What stands out on this target? A single leucine, in a helix near the end of the chain shown, where four side chains of the starting binder converge. The target is a bacterial glyceraldehyde-3-phosphate dehydrogenase, an enzyme of glycolysis.

Target sequence: MGSCTTNCLAPIVKILQKEFGIEYGLMTTIHSFTNDQVVLDEPHKDLRRARAAAISMIPTTTGAAKAISEVIPELKGKLDGLAIRVPTPNVSLVDFVATLSTKTTKEDINKRFKEYAEGPMKGILACSEEPLVSRDFNGNSHSSIVDMDNTTVIGGNMIKVLSWYDNEWGFSNRMFDLLSFVMK

Starting binder sequence: SIGGMTKEEFAEYLLDLYDYAEENGLSDEEAEKYHRDFLQVARRLLPDSDDFFSAWMYFMEFLNYYQ

Predicted structure:
């Protein structure tokens, strides 16, 4: 739970930390519900999740934002988040709010995301400039797809970034890509 | 022993882990353990921080798929 969320958030956090510095950040993932029949047969470990998820919005805990400090240690204690499960299949949306150490603009932030998506994070990060909705991202293999039109900056350093991810897609090429990095 | 792996040994280890996970899935405890082992080896073998981050992203996708 929340592991695909980590993969969506991590590129965004990496770029924001590297280019601007993050003082604190909070994530909410608007997370698709689980279609898995196995979930219906399992013991009820979380009483909120046992509720009829198909008709409710359900806040739940996630370690996804904190897990990033495993690979970016300077962010330990600076990130947290939660998930809100909603009655929509497949595609989820990360809403990340942060205070940056450096003042910037929507245009500068989006420029950096685009540079990384076309360069060091090609295949992992993508950027969308079109006014799309969750269904439009079904089957997209990128771990994180920034919704550039919705990037928001207030006061130069309080920012919001939205990024889409598909919980079900993208794995088959990842092990090959991983082996390629190891064997370089 | 994971701390002394060569790149070739690490690639073989990852392929063996893939085969194990495909057959058995991964429990939450197993995924946590393999994540920590990955970080220990990958930090040493991939000193470029961008390469390390990308490899970690790909490994997390693998863990998420089988967990």
């Amino acid at each position: 739970m929340g592991s695909c969320t980590t993969n969506c958030l991590a590129p965004i956090v990496k770029i924001l930390q590297k280019e601007f510095g993050i003082e604190y950040g909070l994530m909410t993932t608007i997370h698709s519900f689980t279609n898995d029949q196995v979930v219906l047969d399992e013991p009820h470990k979380d009483l909120r999740r046992a509720r009829a998820a198909a008709i409710s919005m359900i806040p739940t805990t996630t370690g996804a934002a904190k897990a990033i400090s495993e690979v970016i240690p300077e962010l330990k204690g600076k990130l947290d988040g939660l998930a809100i499960r909603v009655p929509t299949p497949n595609v989820s949306l990360v809403d990340f709010v942060a205070t940056l150490s450096t003042k910037t603009t929507k245009e500068d932030i989006n420029k950096r995301f685009k540079e990384y998506a076309e360069g060091p994070m090609k295949g992992i990060l993508a950027c969308s400039e079109e006014p799309l909705v969750s269904r439009d991202f079904n089957g997209n293999s990128h771990s994180s797809i920034v919704d550039m039109d919705n990037t928001t900056v207030i006061g130069g350093n309080m920012i919001k970034v939205l990024s889409w991810y598909d919980n079900e897609w993208g794995f088959s090429n990842r092990m090959f890509d991983l082996l390629s990095f190891v064997m370089k | 022993s994971i701390g002394g792996m060569t790149k070739e040994e690490f690639a073989e280890y990852l392929l063996d882990l893939y085969d194990y996970a495909e057959e058995n899935g991964l429990s939450d405890e197993e995924a946590e353990k393999y994540h920590r082992d990955f970080l220990q080896v990958a930090r040493r073998l991939l000193p470029d921080s961008d390469d390390f981050f990308s490899a970690w992203m790909y490994f997390m996708e693998f863990l998420n798929y089988y967990q």

What does the starting binder do there? That leucine is L178 of the target, and the binder's L14, F38, Y58 and F59 all pack against it. The binder is a small protein of three helices. Helix 1 lies along the target's L179, V182 and M183, while helix 3 carries most of the remaining contacts, with F53 and W56 near the target's A10 and V71. Both structures and outcomes here are computed, not measured: each effect on binding is a prediction, made by scoring modelled interfaces. Each step is compared with the baseline, the best design so far.

In terms of binding, is the F53E/Y58W variant an improvement or a regression over the baseline?

A predicted regression, so the baseline stays. In helix 3, F53 packs on the target's A10, P11, K14, V71 and M121, and Y58 on I124, R174, D177, L178 and F181. With both swaps the model no longer places the binder confidently, so there are no new contacts to read. A charged glutamate probably suits the mostly nonpolar surroundings of F53 poorly, but the two swaps are not separated.

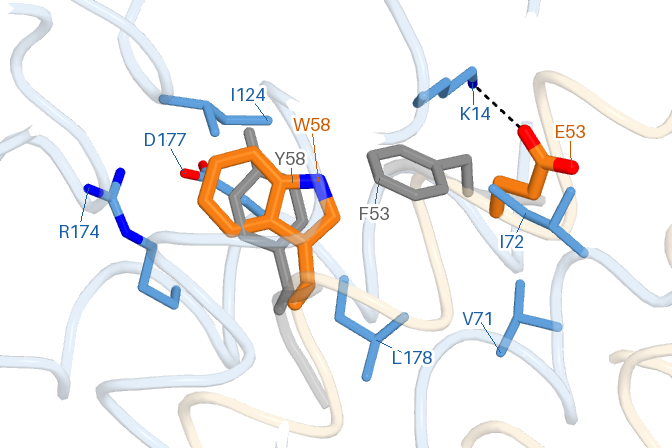
F53E and Y58W, with target residues including K14, V71, I124 and L178; the old side chains are gray, the new ones orange and the target's residues blue. In every panel, a dashed line is a polar contact in that particular model; some don't hold up in repeat predictions, and the text doesn't count them.

Is the A55S variant predicted to strengthen or weaken binding to the target?

Neither; predicted binding stays about the same, and the swap is not kept. A55, in helix 3, only grazes the target's L178 and F181, and S55 does likewise. The binder's K7 loses its packing on V182, at no visible cost. Serine is nearly as small as alanine, which may be why little changes.

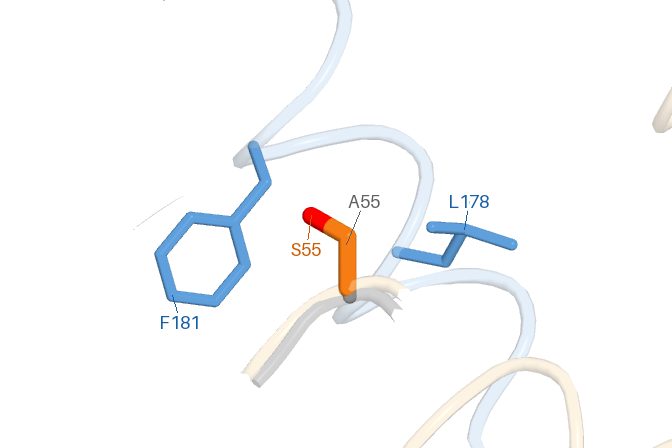
A55S beside the target's L178 and F181.

Does D50A make the binder–target association less stable?

No, predicted stability is about the same, and the baseline is unchanged. D50, at the start of helix 3, forms salt bridges with the target's K14 and K18; A50 has no steady contact. Elsewhere the binder's E61 gains a salt bridge with R174, while K7 loses V182. The new salt bridge may offset part of the loss.

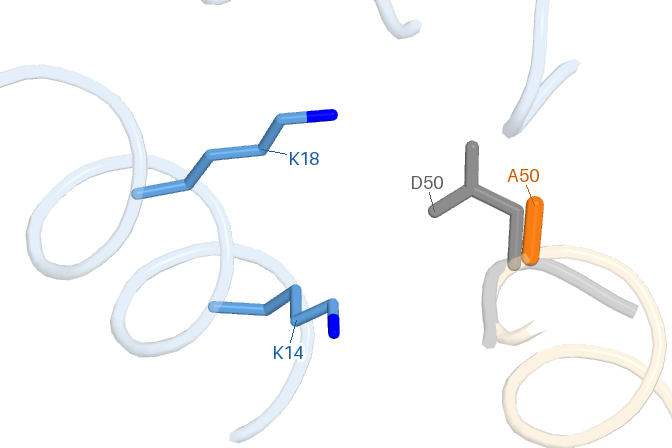
D50A beside the target's K14 and K18.

Is the A55M variant better, worse, or the same as the baseline for binding the target?

The same, by prediction, so A55 remains. The longer M55 packs on the target's L178, F181 and V182, where alanine made only slight contact. Yet the binder's L14 and F38 both lose their packing on L178. The larger side chain seems to trade contacts rather than simply add them.

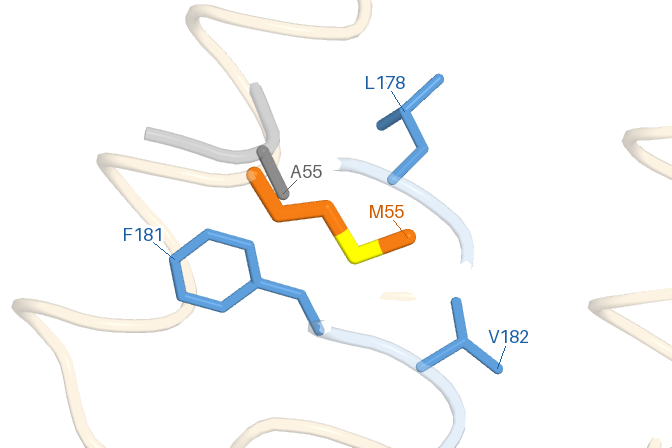
A55M beside the target's L178, F181 and V182.

Is this binder a worse binder after Y18F/F62V than the baseline is?

No, it is predicted to bind about as well, and neither swap is carried forward. Y18 in helix 1 and F62 in helix 3 both pack on the target's F171 and M175. F18 keeps M175 and picks up L178 in place of F171; V62 keeps both partners and adds R174. All four side chains can make nonpolar contacts, which fits the small change.

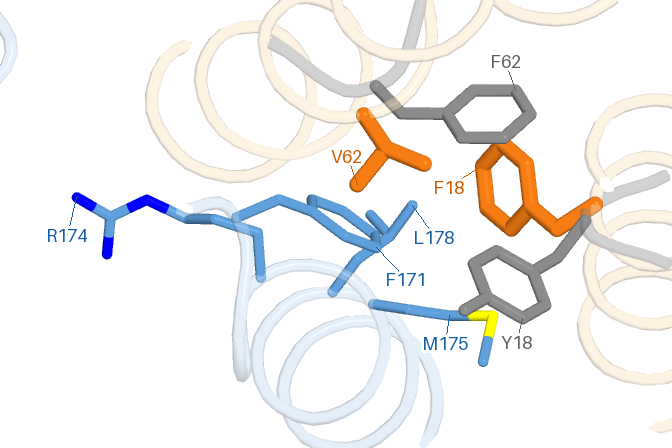
Y18F and F62V, with the target's F171, R174, M175 and L178.

Does Y58R disrupt the binder's association with the target?

No, association is predicted to be essentially unaffected, and Y58 stays in the baseline. R58 still packs on the target's I124, R174, D177 and L178, losing only F181. Arginine's long side chain probably preserves much of the tyrosine's packing, despite its charge.

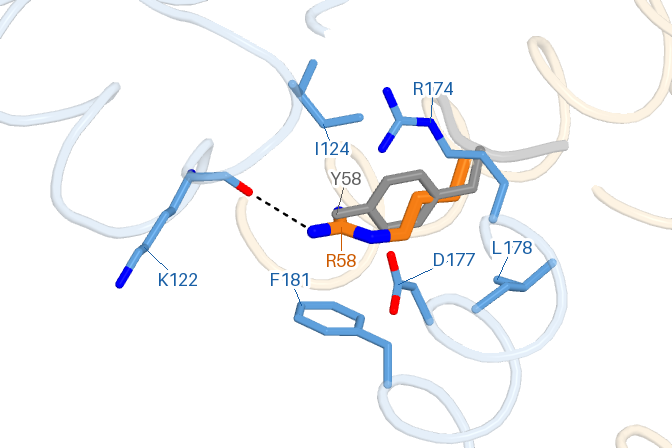
Y58R among target residues including I124, R174, D177, L178 and F181.

In terms of binding, is the E8D/D51E variant an improvement or a regression over the baseline?

Neither; it is predicted to perform on par, and the baseline holds. E8, in helix 1, packs on the target's M183, which the shorter D8 hardly reaches. D51, in helix 3, packs on F181 and forms a salt bridge with K184; E51 keeps the packing but not the salt bridge. Both swaps preserve negative charge, which may help explain the small effect.

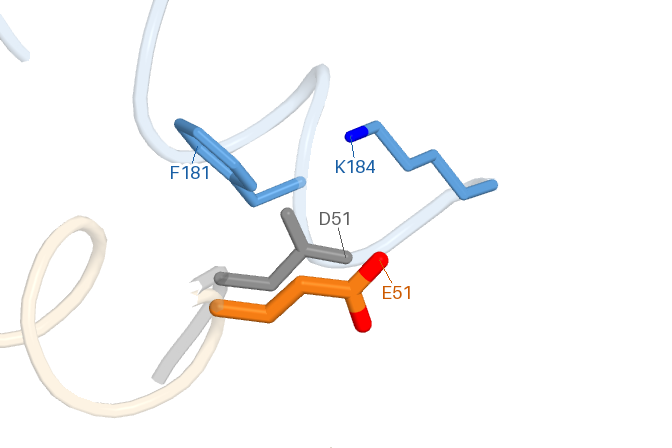
D51E beside the target's F181 and K184.

Is the F10L/L15Y variant predicted to strengthen or weaken binding to the target?

Neither; predicted binding is about the same, so both original residues stay. These positions sit in helix 1. L10 packs on the target's V182 just as F10 does, while Y15 makes only a faint contact with L179, where L15 packed. The retained nonpolar contact at position 10 may soften the loss at position 15.

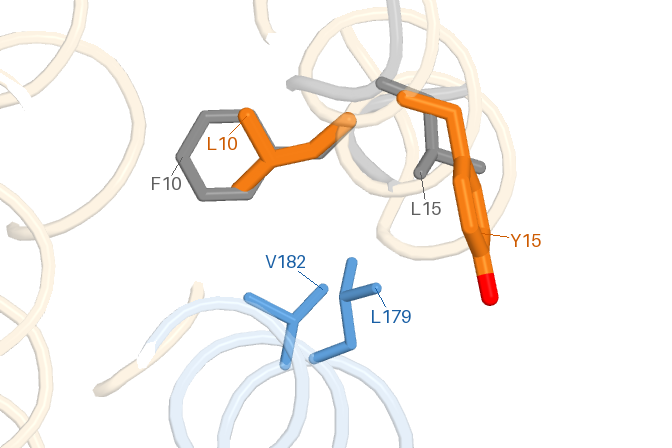
F10L and L15Y beside the target's L179 and V182.

Does S54I make the binder–target association less stable?

No, association is predicted to become more stable, and I54 joins the baseline. S54, in helix 3, packs only on the target's F181. I54 keeps that contact and adds M121 and I124, while the binder's Y18 gains F176 and A55 now packs on F181. A larger, nonpolar side chain likely suits these nonpolar neighbors better than a small polar one.

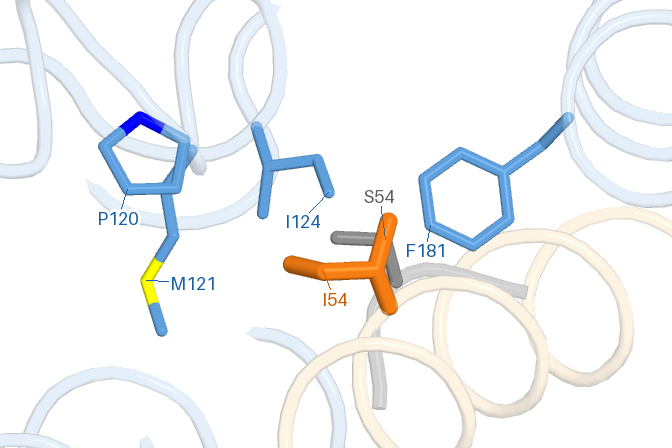
S54I among the target's P120, M121, I124 and F181.

Is the S49D variant better, worse, or the same as the baseline for binding the target?

The same, by prediction, and S49 is retained. This residue, near the start of helix 3, lies at the edge of the interface and only brushes the target's K14. D49 does no more. Its negative charge could in principle suit a lysine, but no salt bridge appears in the model.

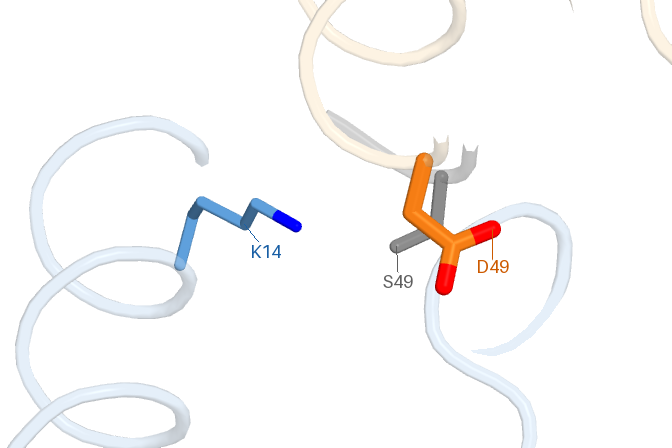
S49D beside the target's K14.

Is this binder a worse binder after L63E/N64S than the baseline is?

No, it is predicted to bind about equally well, and neither swap is carried forward. Late in helix 3, L63 lightly touches the target's M1, and E63 loses even that. N64 packs on S3 and hydrogen-bonds to its backbone; S64 hydrogen-bonds to N7 instead. The binder's Y65 also loses S172. One polar contact replacing another may account for part of the balance.

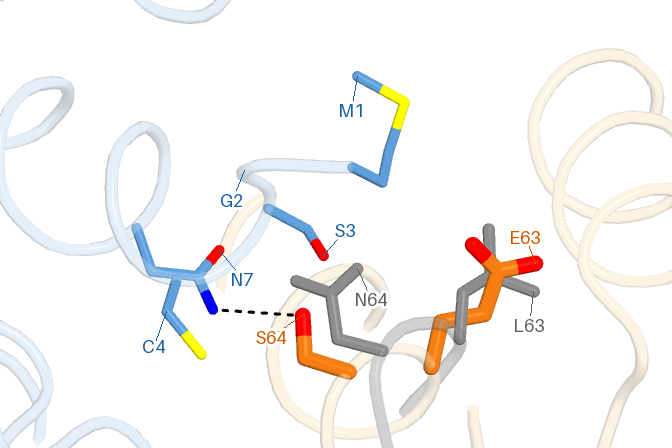
L63E and N64S, with the target's M1, G2, S3, C4 and N7.

Does E61M disrupt the binder's association with the target?

No, association is predicted to be promoted, and M61 enters the baseline. In helix 3, E61 packs on the target's N7 and R174, with a hydrogen bond to S143 and a salt bridge to R174. M61 gives up both polar links and N7, but packs on F171 and R174. Nonpolar packing seems to be worth more here than the polar contacts it replaces.

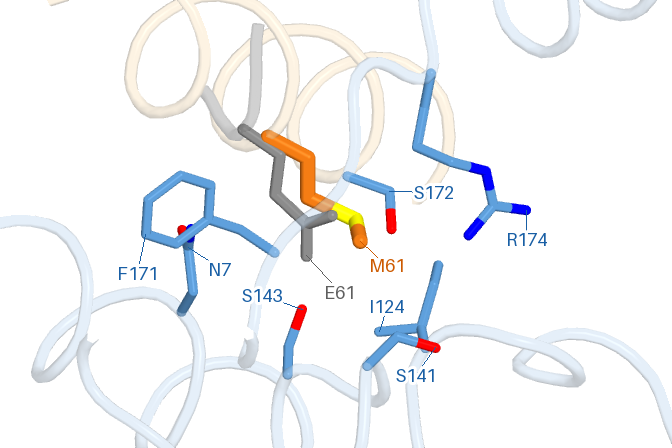
E61M among target residues including N7, S143, F171 and R174.

In terms of binding, is the H35N/A55L variant an improvement or a regression over the baseline?

A large predicted regression, so neither swap is kept. In helix 2, N35 gains a hydrogen bond to the target's E70, which H35 only grazed. In helix 3, L55 adds L178 and V182 to the F181 contact of A55. Meanwhile the binder's L14 loses M175 and L178. Crowding by the bulkier leucine is possible, but the contacts don't explain so large a drop, nor show which swap causes it.

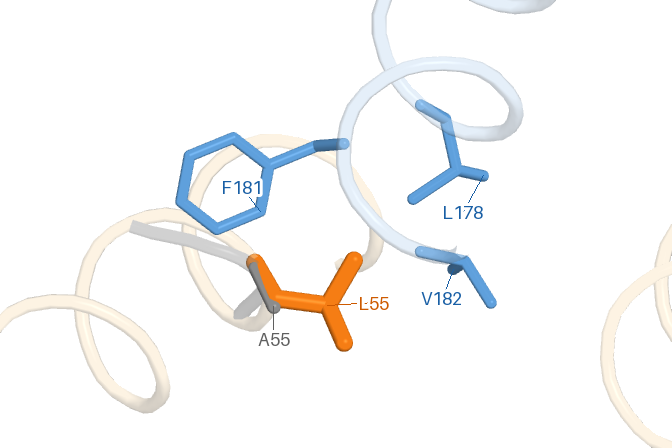
A55L beside the target's L178, F181 and V182.

Is the F38L/F62K variant predicted to strengthen or weaken binding to the target?

Predicted to weaken it greatly; the baseline keeps both phenylalanines. F38, in helix 2, packs on the target's L178, but L38 makes no steady contact. In helix 3, F62 packs on M175, whereas K62 packs on F171. The binder's L14 also loses M175. Losing aromatic packing at both positions probably contributes, though their shares can't be separated.

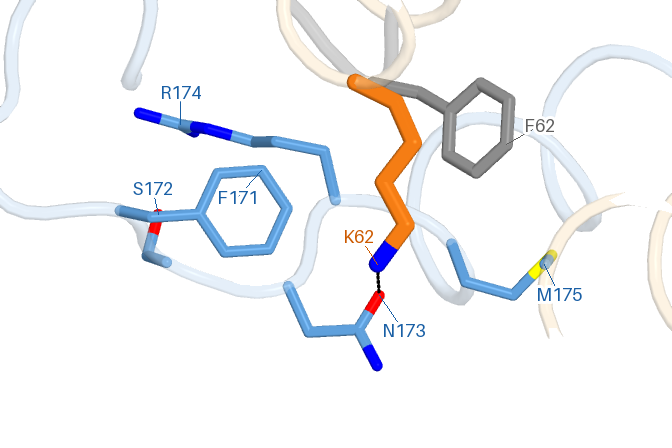
F62K among the target's F171, S172, N173, R174 and M175.

Does D50N make the binder–target association less stable?

Yes, association is predicted to become less stable, and D50 stays. D50 forms salt bridges with the target's K14 and K18 and packs on K18; N50 only skims both. Losing the negative charge is a plausible cause, but an incomplete one: D50A lost the same salt bridges at no clear cost in an earlier baseline, when E61 was still present.

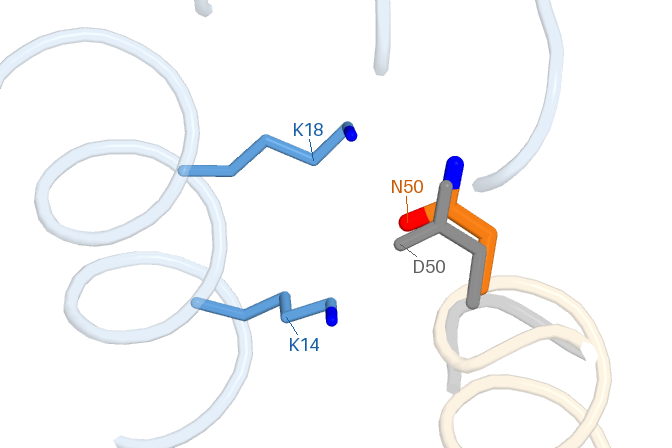
D50N beside the target's K14 and K18.

Is the E23K/H35Y variant better, worse, or the same as the baseline for binding the target?

Better, by prediction, and both swaps are carried forward. Residue 23, in helix 1, has no steady target contact before or after. In helix 2, H35 barely meets the target's E70, while Y35 hydrogen-bonds to E70 and packs on M1. Tyrosine's larger aromatic side chain is a likely contributor, though the effect of E23K was not isolated.

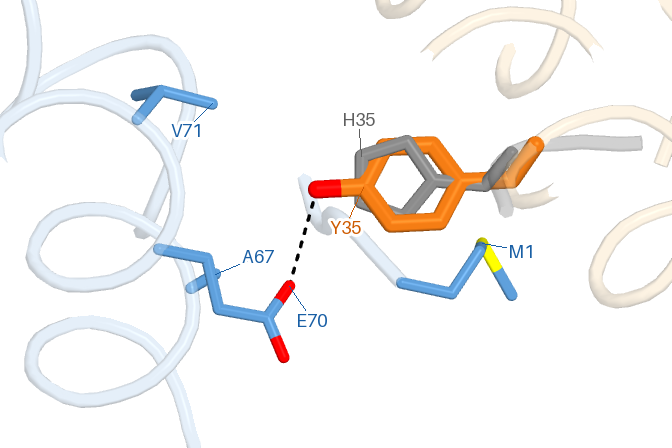
H35Y among the target's M1, A67, E70 and V71.

Is this binder a worse binder after N64Q/Y66T than the baseline is?

No, it is predicted to bind better, and both swaps join the baseline. Near the end of helix 3, N64 packs on the target's S3 and F171; Q64 packs on C4 and N167 and hydrogen-bonds to N7. Y66 gives up a hydrogen bond and packing with N173, since T66 has no steady contact. Glutamine's extra length may help it reach its new partners, but the gain belongs to the pair.

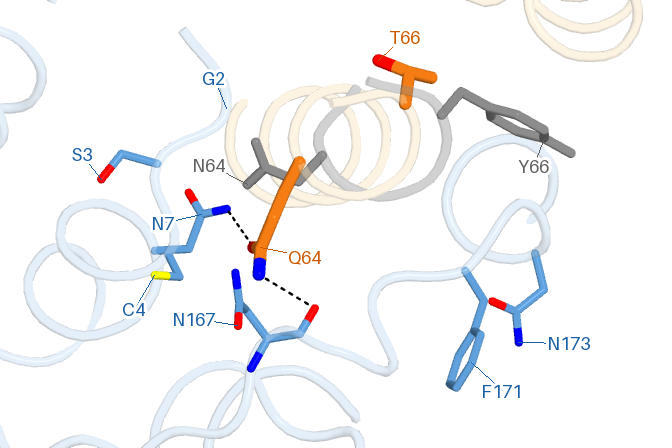
N64Q and Y66T among target residues including S3, C4, N7, N167 and N173.

Does F59V disrupt the binder's association with the target?

Yes, association is predicted to be strongly disrupted, and F59 remains. In helix 3, both F59 and V59 pack on the target's L178. Other binder residues even gain contacts: K7 with the backbone of V182, F53 with V71 and I54 with M121. Valine's smaller side chain may fill the space less well, but the listed contacts don't account for the size of the loss.

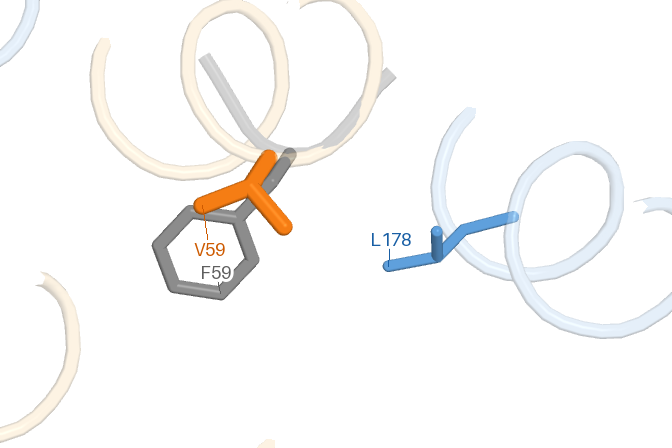
F59V beside the target's L178.

Which design is best overall? The one reached with N64Q/Y66T, which also carries S54I, E61M and E23K/H35Y. It is predicted to bind far better than the starting design, though whether it really binds is unknown.

Final binder sequence: SIGGMTKEEFAEYLLDLYDYAEKNGLSDEEAEKYYRDFLQVARRLLPDSDDFFIAWMYFMMFLQYTQ

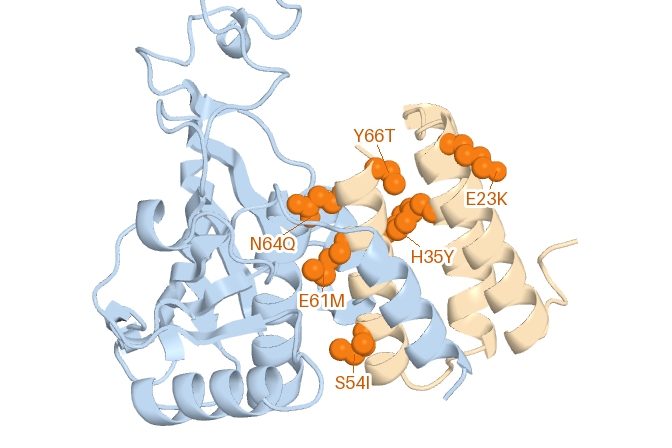
The whole final complex, with the target pale blue, the binder pale orange and the side chains that differ from the start shown as orange spheres.

What, then, does this target want from a binder? The predictions favor a broad nonpolar face against L178, L179, F181, V182 and M183 of the target, supplied by binder helix 1 and the middle of helix 3. F59 is the clearest position to keep aromatic, since F59V alone costs a great deal. F38 and F62 also merit caution: F38L/F62K fares badly, although F62V is tolerated alongside Y18F.

Where does added nonpolar bulk help? At position 54, isoleucine suits M121, I124 and F181, and at 61, methionine outdoes glutamate beside R174. Position 55 is different: serine and methionine bring no gain, and leucine appears in a much weaker pair. Keeping F53 near A10, P11 and V71 is sensible, though the evidence against glutamate there is tied to Y58W. Position 58 itself accepts arginine.

Which polar features are worth keeping? An acid at position 50 can pair with K14 and K18, though the alanine result leaves its value dependent on the rest of the design. Tyrosine at 35 can join M1 and E70, and glutamine at 64 can reach N7, but both gains came in pairs. The predictions advise against trading well-packed aromatics for smaller or charged side chains, and against counting contacts as proof of better binding.